Binder edits at a helical and loop site on an actinomycete IrrE N-terminal-like domain

The target is the IrrE N-terminal-like domain-containing protein from Actinomycetes; the chain shown may be one domain of it. The binder is a 69-residue minibinder. All structures and outcomes here are computed, and no binding has been tested in the laboratory.

Target sequence: MWDPQRTADEYGVPVHVVRLPDGLAGCTDGAQVWVDDRLTHTERRCTLAHELVHVWAGHTGHQSPKVEAWVRRTTTRLLLRGHDVERVLRTEPTLWDAAERLGVTVPVLTDHLHTTQGAHLSRVK
Starting binder sequence: NEEEEEEYERAIRILQALMKAIFSALFKRMEENDDDEEEIEELIEMLMELMEIFVQIKEKIEEIFSASQ

Structure prediction before any mutation:
Amino acid sequence: MWDPQRTADEYGVPVHVVRLPDGLAGCTDGAQVWVDDRLTHTERRCTLAHELVHVWAGHTGHQSPKVEAWVRRTTTRLLLRGHDVERVLRTEPTLWDAAERLGVTVPVLTDHLHTTQGAHLSRVK
Amino acid sequence: NEEEEEEYERAIRILQALMKAIFSALFKRMEENDDDEEEIEELIEMLMELMEIFVQIKEKIEEIFSASQ
Repeated sequence: MWDPQRTADEYGVPVHVVRLPDGLAGCTDGAQVWVDDRLTHTERRCTLAHELVHVWAGHTGHQSPKVEAWVRRTTTRLLLRGHDVERVLRTEPTLWDAAERLGVTVPVLTDHLHTTQGAHLSRVK
Repeated sequence: NEEEEEEYERAIRILQALMKAIFSALFKRMEENDDDEEEIEELIEMLMELMEIFVQIKEKIEEIFSASQ
């Protein structure tokens, strides 16, 4: 399982755990990352991963909705790499249990499902 | 002692600059090829392998500077 905090430490990206404005889980200026101090461990992991993708992609400020969607997809791919997500979904009783087992938030798991299942849903209709 | 710390810090900064340059190039390529699932999977695998390689290089640097005591 990939540990974004270890990666940030190894690669010299400072991560600041601080109180952020309500509604903001994390942010970056392209060189360092701030994450809200109210996040759970899993929320911080997902938030930090998201901000690292921005850092590596060279983003320093606001991005378009299309770019933000790409960042979310890329973040989800990195967080879920090496997991048999379909097997976890078959064996866990709820989406919440599956997300916990995968070490991601429900929104991240949902984004994965929409990326892989959106084509199926469109095809069904 | 200070000279050794300066050399260590320089080596780490060079490694980090190299990692950032390579990762930026990989992420740029992933953004440019967003529609190609096979290419994205290959780039992510390469990224993960590089993460491990850079961790190993950093550990080796630390061993070298620790052994010089």

The site combines helical target residues, among them Glu10, Tyr11, Trp56, Trp70 and Arg77, with loop residues Gly12, Gly58 and Arg81. It therefore offers aromatic surface, several arginines and one prominent acid. In the starting model, binder helix 1 places Phe23 against target Tyr11 and Trp56, and Phe27 against Val53, Trp56, Thr74 and Leu78. On binder helix 2, Glu37 and Glu45 form salt bridges with target Arg77 and Arg81, and Lys58 forms one with Glu10. Each trial below is compared with the template, the best-ranked design at that point.

Trial 1. The edits are N33G + K58Y. Binder Asn33, in the loop, has no lasting target contact, while Lys58 on helix 2 forms a salt bridge with target Glu10. The variant ranks far worse, and the template stays. The model finds no reliable placement for it. Tyrosine cannot replace lysine's positive charge beside Glu10, a plausible reason, though the two edits are not separated.

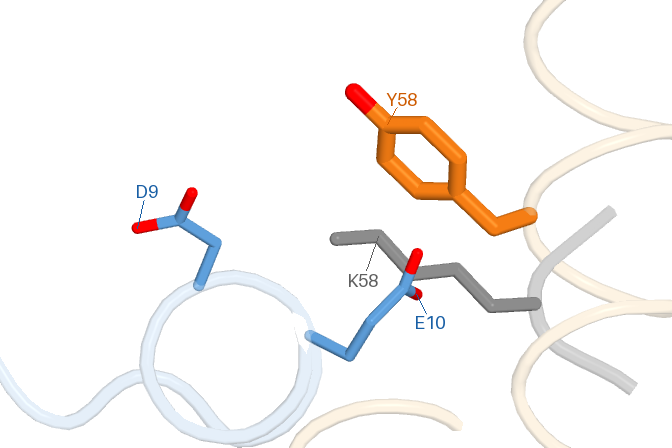
Close-up of K58Y laid onto the earlier pose, with the old side chain gray, the new one orange and target Asp9 and Glu10 blue. Only one of the repeated predictions is pictured each time, with dashes for its possible hydrogen bonds; a bond that most other predictions lack is treated as absent in the text.

Trial 2. The edit is F54L, on helix 2, where Phe54 only grazes target Tyr11. The modelled interface improves, and F54L is carried into the template. Leu54 now lies against Glu10 and Tyr11 as the whole pose shifts. Binder Tyr8 and Gln16 gain hydrogen bonds to Glu10 and to the Tyr11 backbone, while Phe23 and Phe27 give up some contacts. The smaller side chain may allow a closer fit.

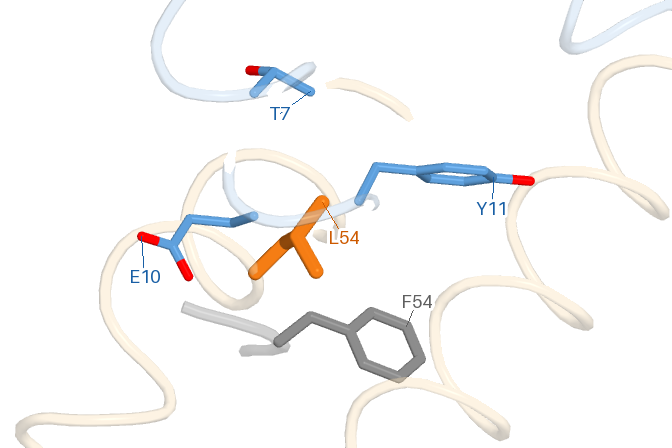
Close-up of F54L with target Thr7, Glu10 and Tyr11.

Trial 3. The edit is V55I. Val55, on helix 2, touches target Arg6 and Glu10, and its backbone hydrogen-bonds to Arg6. Adding one methylene group makes the variant rank far worse, so Val55 is kept. No dependable pose emerges. The added bulk may be hard to accommodate here, though the contacts do not prove it.

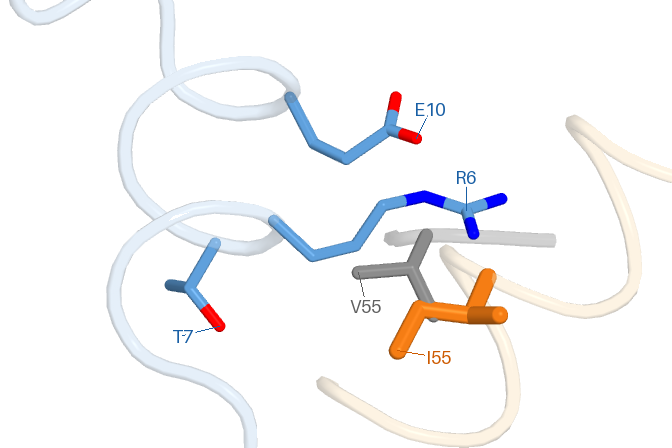
Close-up of V55I with target Arg6, Thr7 and Glu10.

Trial 4. The edit is K58Y, now alone. In this template, Lys58 has no lasting target contact. The variant is nevertheless expected to be a far weaker binder, and the edit is dropped. The model again cannot place the binder with confidence. The contacts do not explain so large a loss; removing a positive charge near Glu10 is one possibility.

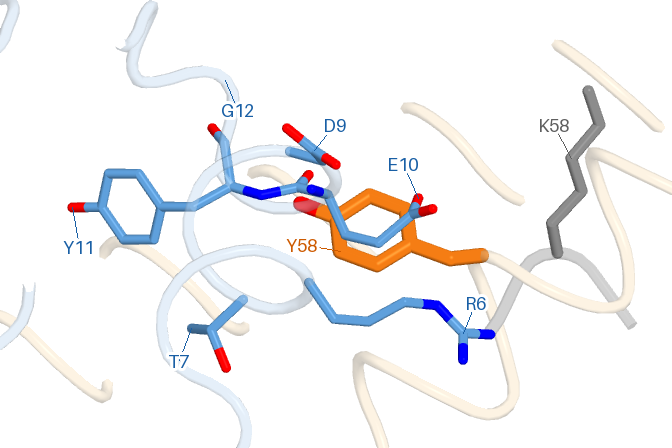
Close-up of K58Y laid onto the earlier pose, with target Arg6, Thr7, Asp9, Glu10, Tyr11 and Gly12.

Trial 5. The edit is E37S. Glu37, near the start of helix 2, forms a salt bridge with target Arg77. With serine there, the modelled interface deteriorates sharply, and the template is unchanged. The pose is no longer reliable. Serine is short and uncharged, so it cannot form the salt bridge, which probably contributes to the loss.

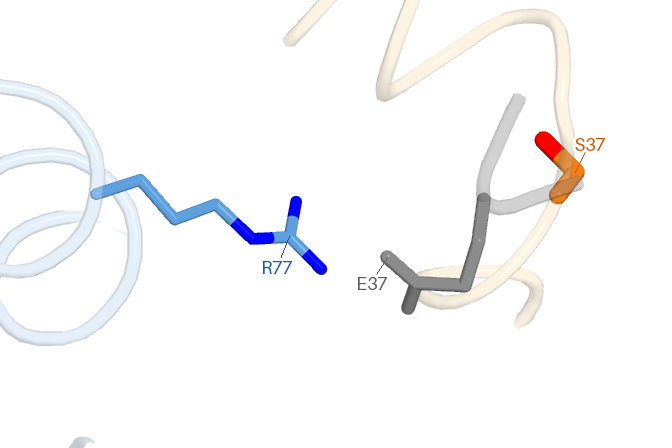
Close-up of E37S with target Arg77.

Trial 6. The edits are L26M + F27L + E41R. On helix 1, Leu26 grazes target Trp70 and Phe27 lies against Val67 and Trp70; on helix 2, Glu41 forms salt bridges with Arg77 and Arg81. The combination ranks far worse and is set aside, with no trustworthy pose. E41R puts a positive charge where two target arginines sit, a likely source of repulsion, but the share of each edit is unknown.

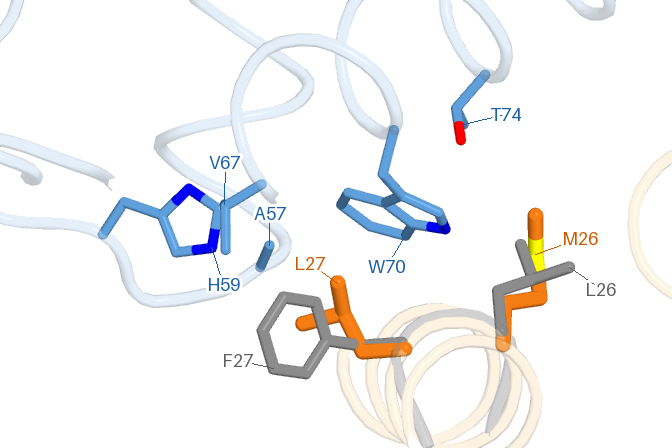
Close-up of L26M and F27L laid onto the earlier pose, with target Ala57, His59, Val67, Trp70 and Thr74.

Trial 7. The edits are L26Q + E37P. Leu26 has only slight contact with target Trp70, and Glu37 holds its salt bridge with Arg77. The variant is expected to bind far more weakly, so neither edit is kept. Both new residues lack lasting target contacts, and the pose shifts: Tyr8 loses its hydrogen bond to Glu10, while Lys20 gains contact with Tyr11. Proline removes the charge and also fits poorly within helices, which may explain part of the drop.

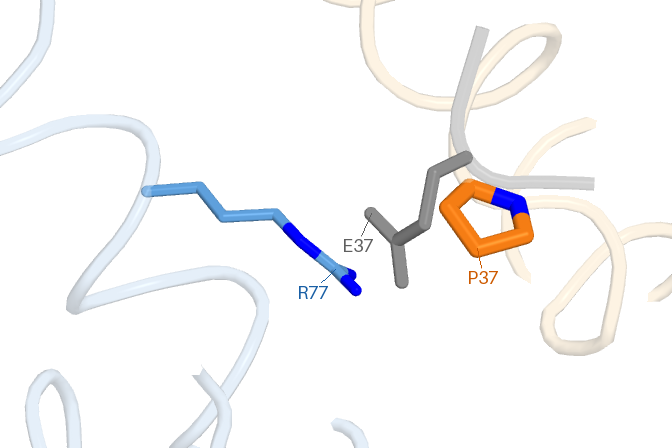
Close-up of E37P with target Arg77.

Trial 8. The edits are F27A + L54E. Phe27 covers target Val67 and Trp70, while Leu54 rests against Glu10 and Tyr11. This pair ranks far worse, and the template stands. The model offers no credible pose. Alanine gives up most of the aromatic surface, and L54E sets a negative charge near acidic Glu10; either could hurt, and the trial cannot tell them apart.

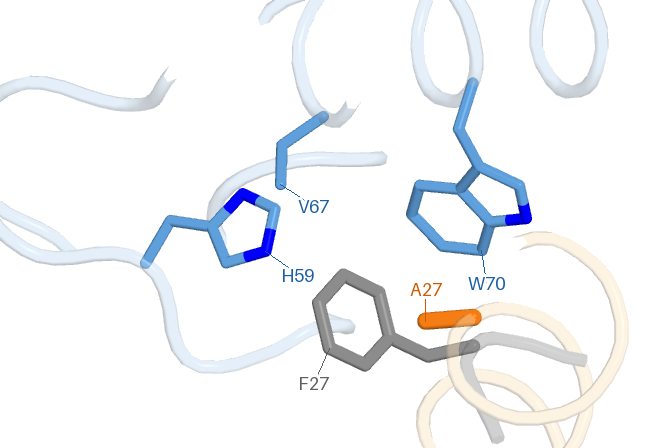
Close-up of F27A laid onto the earlier pose, with target His59, Val67 and Trp70.

Trial 9. The edit is L47F, on helix 2, where Leu47 touches target Leu78. The ranking is essentially unchanged, so the template keeps Leu47. Phe47 reaches Trp56 as well as Leu78, and Phe23 gains contact with Ala57, Trp70 and Thr74. Against that, Tyr8 loses its hydrogen bond to Glu10 and Glu41 its salt bridge with Arg81. The added aromatic contact may simply be offset by the lost polar ones.

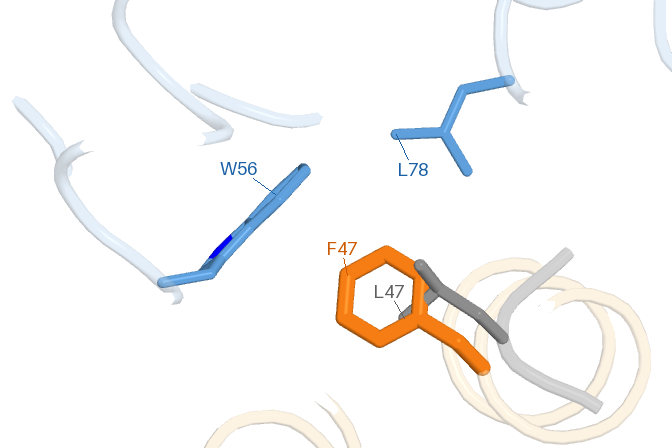
Close-up of L47F with target Trp56 and Leu78.

Trial 10. The edits are Q16K + L54H. The Gln16 side chain hydrogen-bonds to the backbone of target Tyr11 and lies against that residue; Leu54 contacts Glu10 and Tyr11. The modelled interface deteriorates severely, and both original residues remain. No firm pose is found. Histidine is more polar than leucine and may suit the Tyr11 surface less well, but the effect of Q16K is not isolated.

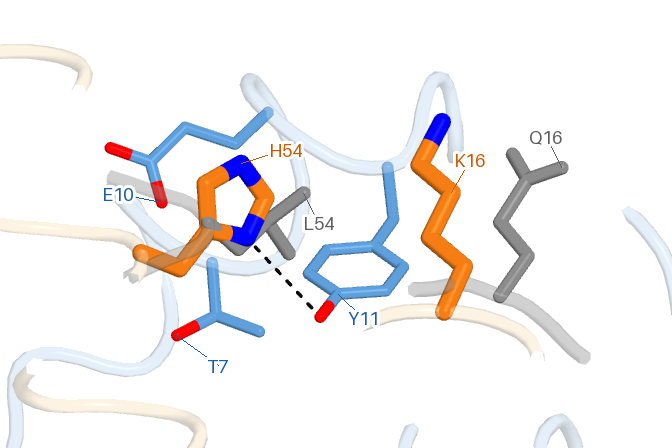
Close-up of Q16K and L54H with target Thr7, Glu10 and Tyr11.

Trial 11. The edits are F23Y + E37D + V55R. Phe23 lies against target Val53 and Trp56, Glu37 pairs with Arg77, and Val55 touches Arg6 and Glu10. The variant ranks far worse, leaving the template as it was. Yet many contacts survive: Tyr23 hydrogen-bonds to Tyr11, and Asp37 keeps the salt bridge. Arg55, however, sits close to Arg6, where like charges should repel. That is a reasonable suspect, not an isolated cause.

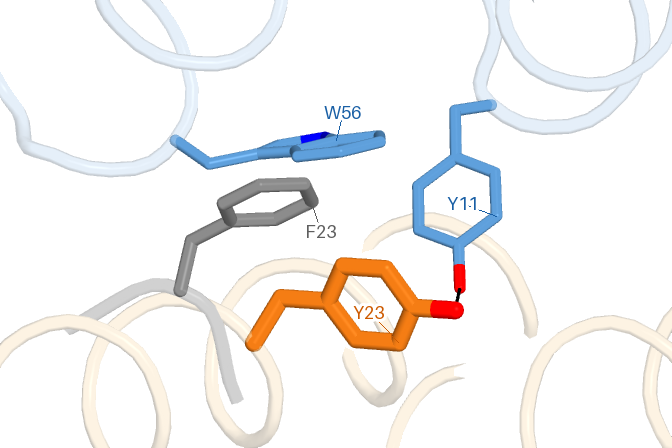
Close-up of F23Y, with the old binder laid onto the new pose and target Tyr11 and Trp56 drawn.

Trial 12. The edit is F27L, tested alone. Phe27 lies against target Val67 and Trp70. The variant is expected to be a weaker binder, and Phe27 is retained. The pose shifts, taking Leu27 to Val53, Trp56 and Ala57 and away from Trp70. Ser24 gains a hydrogen bond to the Trp56 backbone, but Tyr8 loses its bond to Glu10. Leucine lacks the aromatic ring that faced Trp70, which may account for the loss.

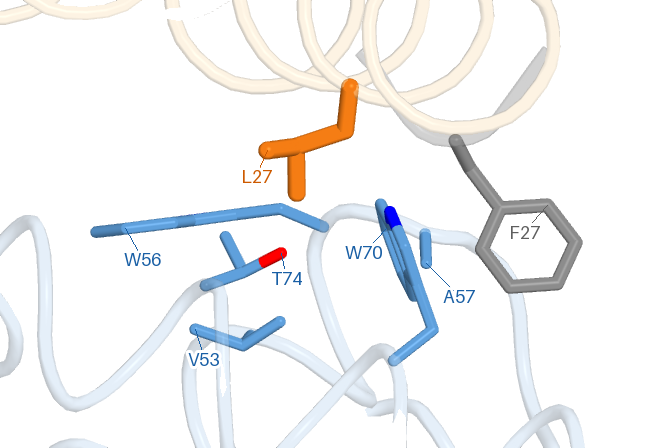
Close-up of F27L, with the old binder laid onto the new pose and target Val53, Trp56, Ala57, Trp70 and Thr74 drawn.

Trial 13. The edits are K20F + L54A. Lys20 makes slight contact with target Tyr11 and Trp56, and Leu54 rests on Glu10 and Tyr11. Together they rank worse, so the template holds. Phe20 does gain contact with Val55 and Trp56, but Ala54 keeps only a slight touch on Tyr11, and hydrogen bonds from Tyr8, Gln16 and Asn33 disappear. Alanine's small size plausibly costs contact, though the pair is not separated.

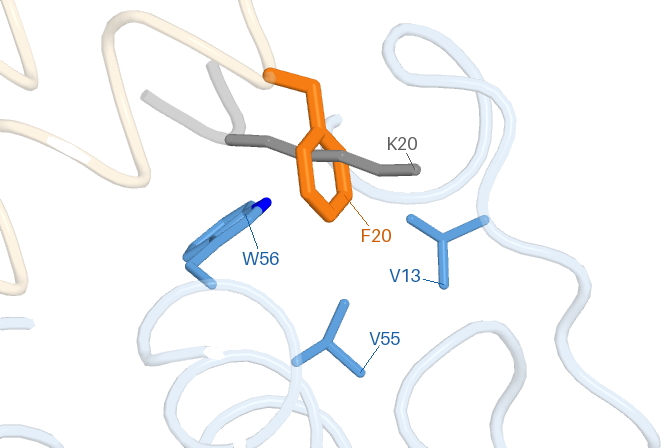
Close-up of K20F, with the old binder laid onto the new pose and target Val13, Val55 and Trp56 drawn.

Trial 14. The edits are I40V + V55I. Ile40 lies against target Arg77, while Val55 contacts Arg6 and Glu10. The variant ranks far worse, and neither edit is carried forward. The model cannot settle on a pose. V55I produced the same result alone, so it may be enough to explain this one; what I40V adds is unclear.

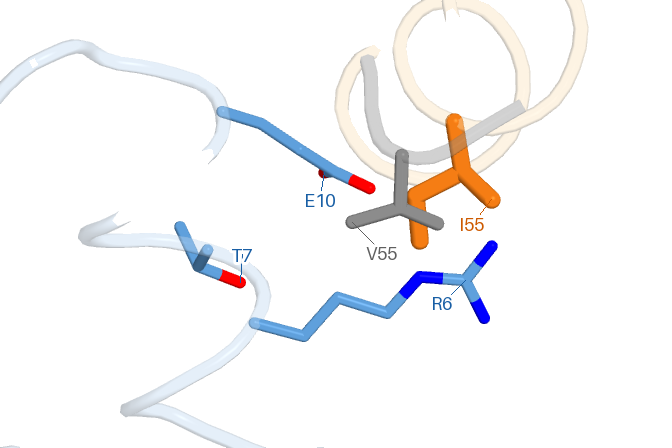
Close-up of V55I with target Arg6, Thr7 and Glu10.

Trial 15. The edits are M19I + M30D + L47F. Met19 touches target Tyr11 and Trp56, Met30 touches Lys66 and Trp70, and Leu47 touches Leu78. The modelled interface improves, and all three edits enter the template. Asp30 forms a salt bridge with Arg73, Phe47 reaches Trp56, and Ile19 keeps both of its contacts. The new charge pairing may help. L47F alone made no difference, but the contributions of M19I and M30D remain unresolved.

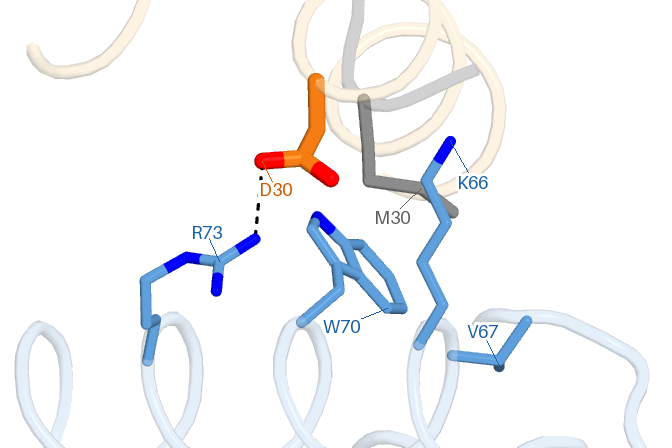
Close-up of M30D with target Lys66, Val67, Trp70 and Arg73.

Trial 16. The edits are I44F + M48D, both on helix 2. Ile44 rests on target Arg77, and Met48 on Trp2 and Arg81. The variant ranks better still, and both edits join the template. Phe44 covers Arg77, Leu78 and Arg81, while Asp48 forms a salt bridge with Arg81. Larger aromatic contact and opposite charge are both sensible reasons, but their shares are unknown.

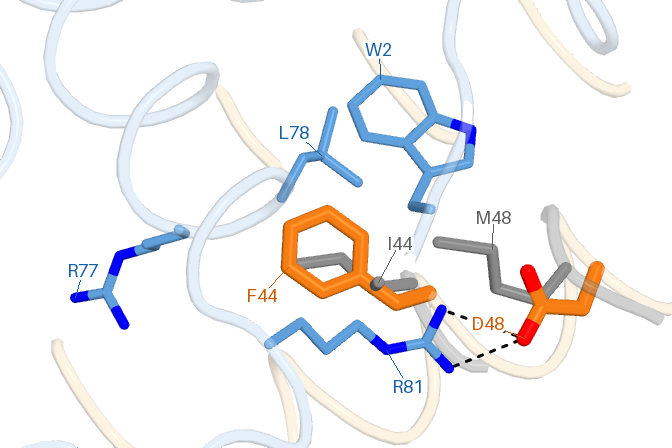
Close-up of I44F and M48D with target Trp2, Arg77, Leu78 and Arg81.

Trial 17. The edit is K58Y, in the updated template, where Lys58 lies against target Glu10. The variant is expected to be a much weaker binder, so lysine stays. Once more the pose is unreliable. The lost positive charge beside Glu10 remains the simplest inference.

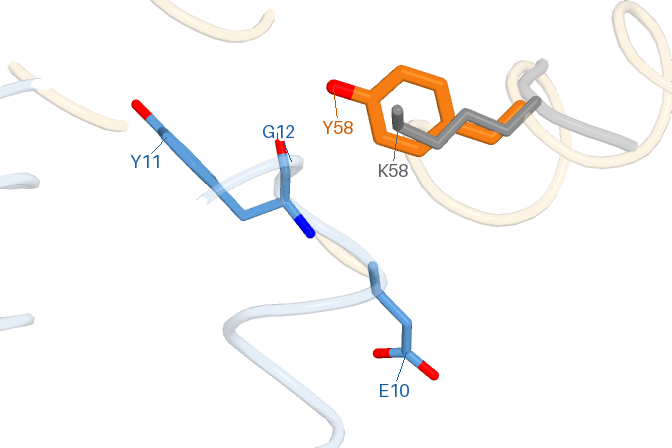
Close-up of K58Y laid onto the earlier pose, with target Glu10, Tyr11 and Gly12.

Trial 18. The edits are E37D + I40V + D48E. Glu37 and Asp48 form salt bridges with target Arg77 and Arg81, and Ile40 lies against Arg77. The combination ranks worse, and the template is unchanged. Glu48 keeps its salt bridge, but Asp37 loses contact and Val40 only brushes Arg77. The shorter side chains at 37 and 40 may reach Arg77 less well.

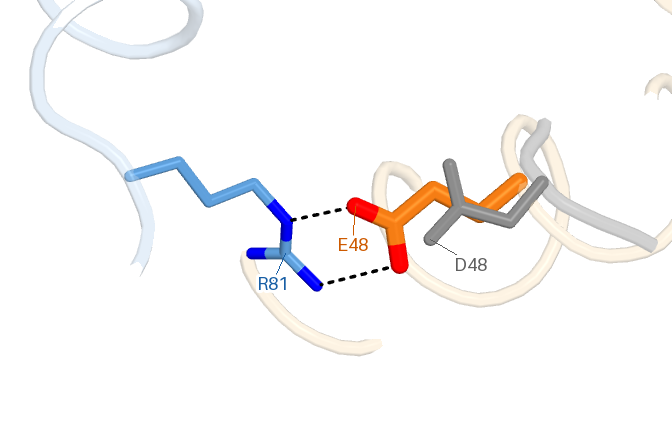
Close-up of D48E with target Arg81.

Trial 19. The edit is K20D, on helix 1, where Lys20 lies against target Gly58. The modelled interface deteriorates markedly, and Lys20 is kept. No stable placement is predicted. The edit reverses the charge, but the listed contact with Gly58 does not explain why that should matter so much.

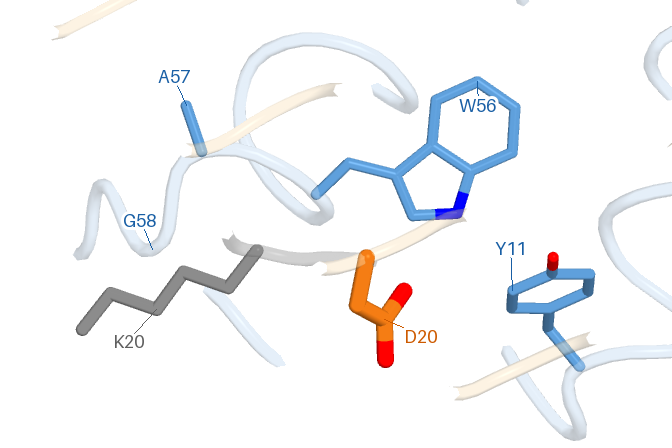
Close-up of K20D with target Tyr11, Trp56, Ala57 and Gly58.

The best-ranked design is the template from trial 16, carrying M19I + M30D + I44F + L47F + M48D + F54L. It ranks far better than the start, with a confidently predicted interface.

Final binder sequence: NEEEEEEYERAIRILQALIKAIFSALFKRDEENDDDEEEIEELFEMFDELMEILVQIKEKIEEIFSASQ

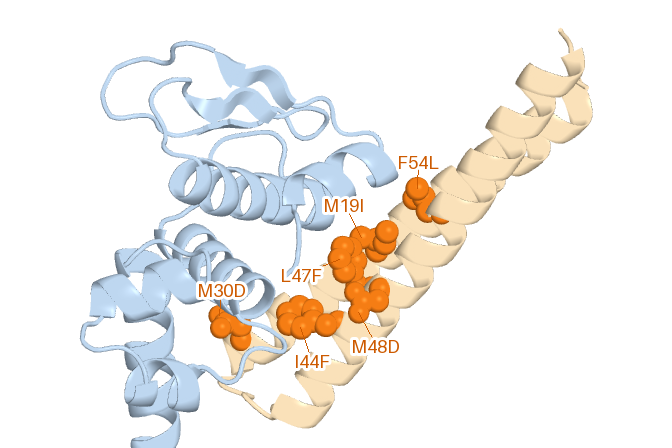
The whole final complex, with the target pale blue, the binder pale orange and the side chains that differ from the start as orange spheres.

For this target, the predictions favor an aromatic core flanked by matched charges. Binder Phe23 and Phe27 cover the patch around target Trp56 and Trp70. Phenylalanine is preferred over leucine at 27, while the alanine result there is tied to a second edit. Phe44 and Phe47 extend this surface, although L47F alone is neutral and I44F was tested only with M48D.

Facing the target's arginines, acids are favored. Glu37 pairs with Arg77, and replacing it with serine is strongly disfavored; aspartate there appeared only in losing combinations. Asp30 and Asp48 pair with Arg73 and Arg81 in improved designs, but neither was tested alone. A positive charge at 41 looks risky, again from a combined trial.

Near target Glu10 and Tyr11, the predictions favor Lys58, compact Val55 and medium-sized, nonpolar Leu54. Tyrosine at 58 and isoleucine at 55 fail alone. Arginine at 55 and alanine, histidine or glutamate at 54 fare poorly only alongside other edits. Lys20 is best kept: aspartate there is strongly disfavored, for reasons the contacts leave open.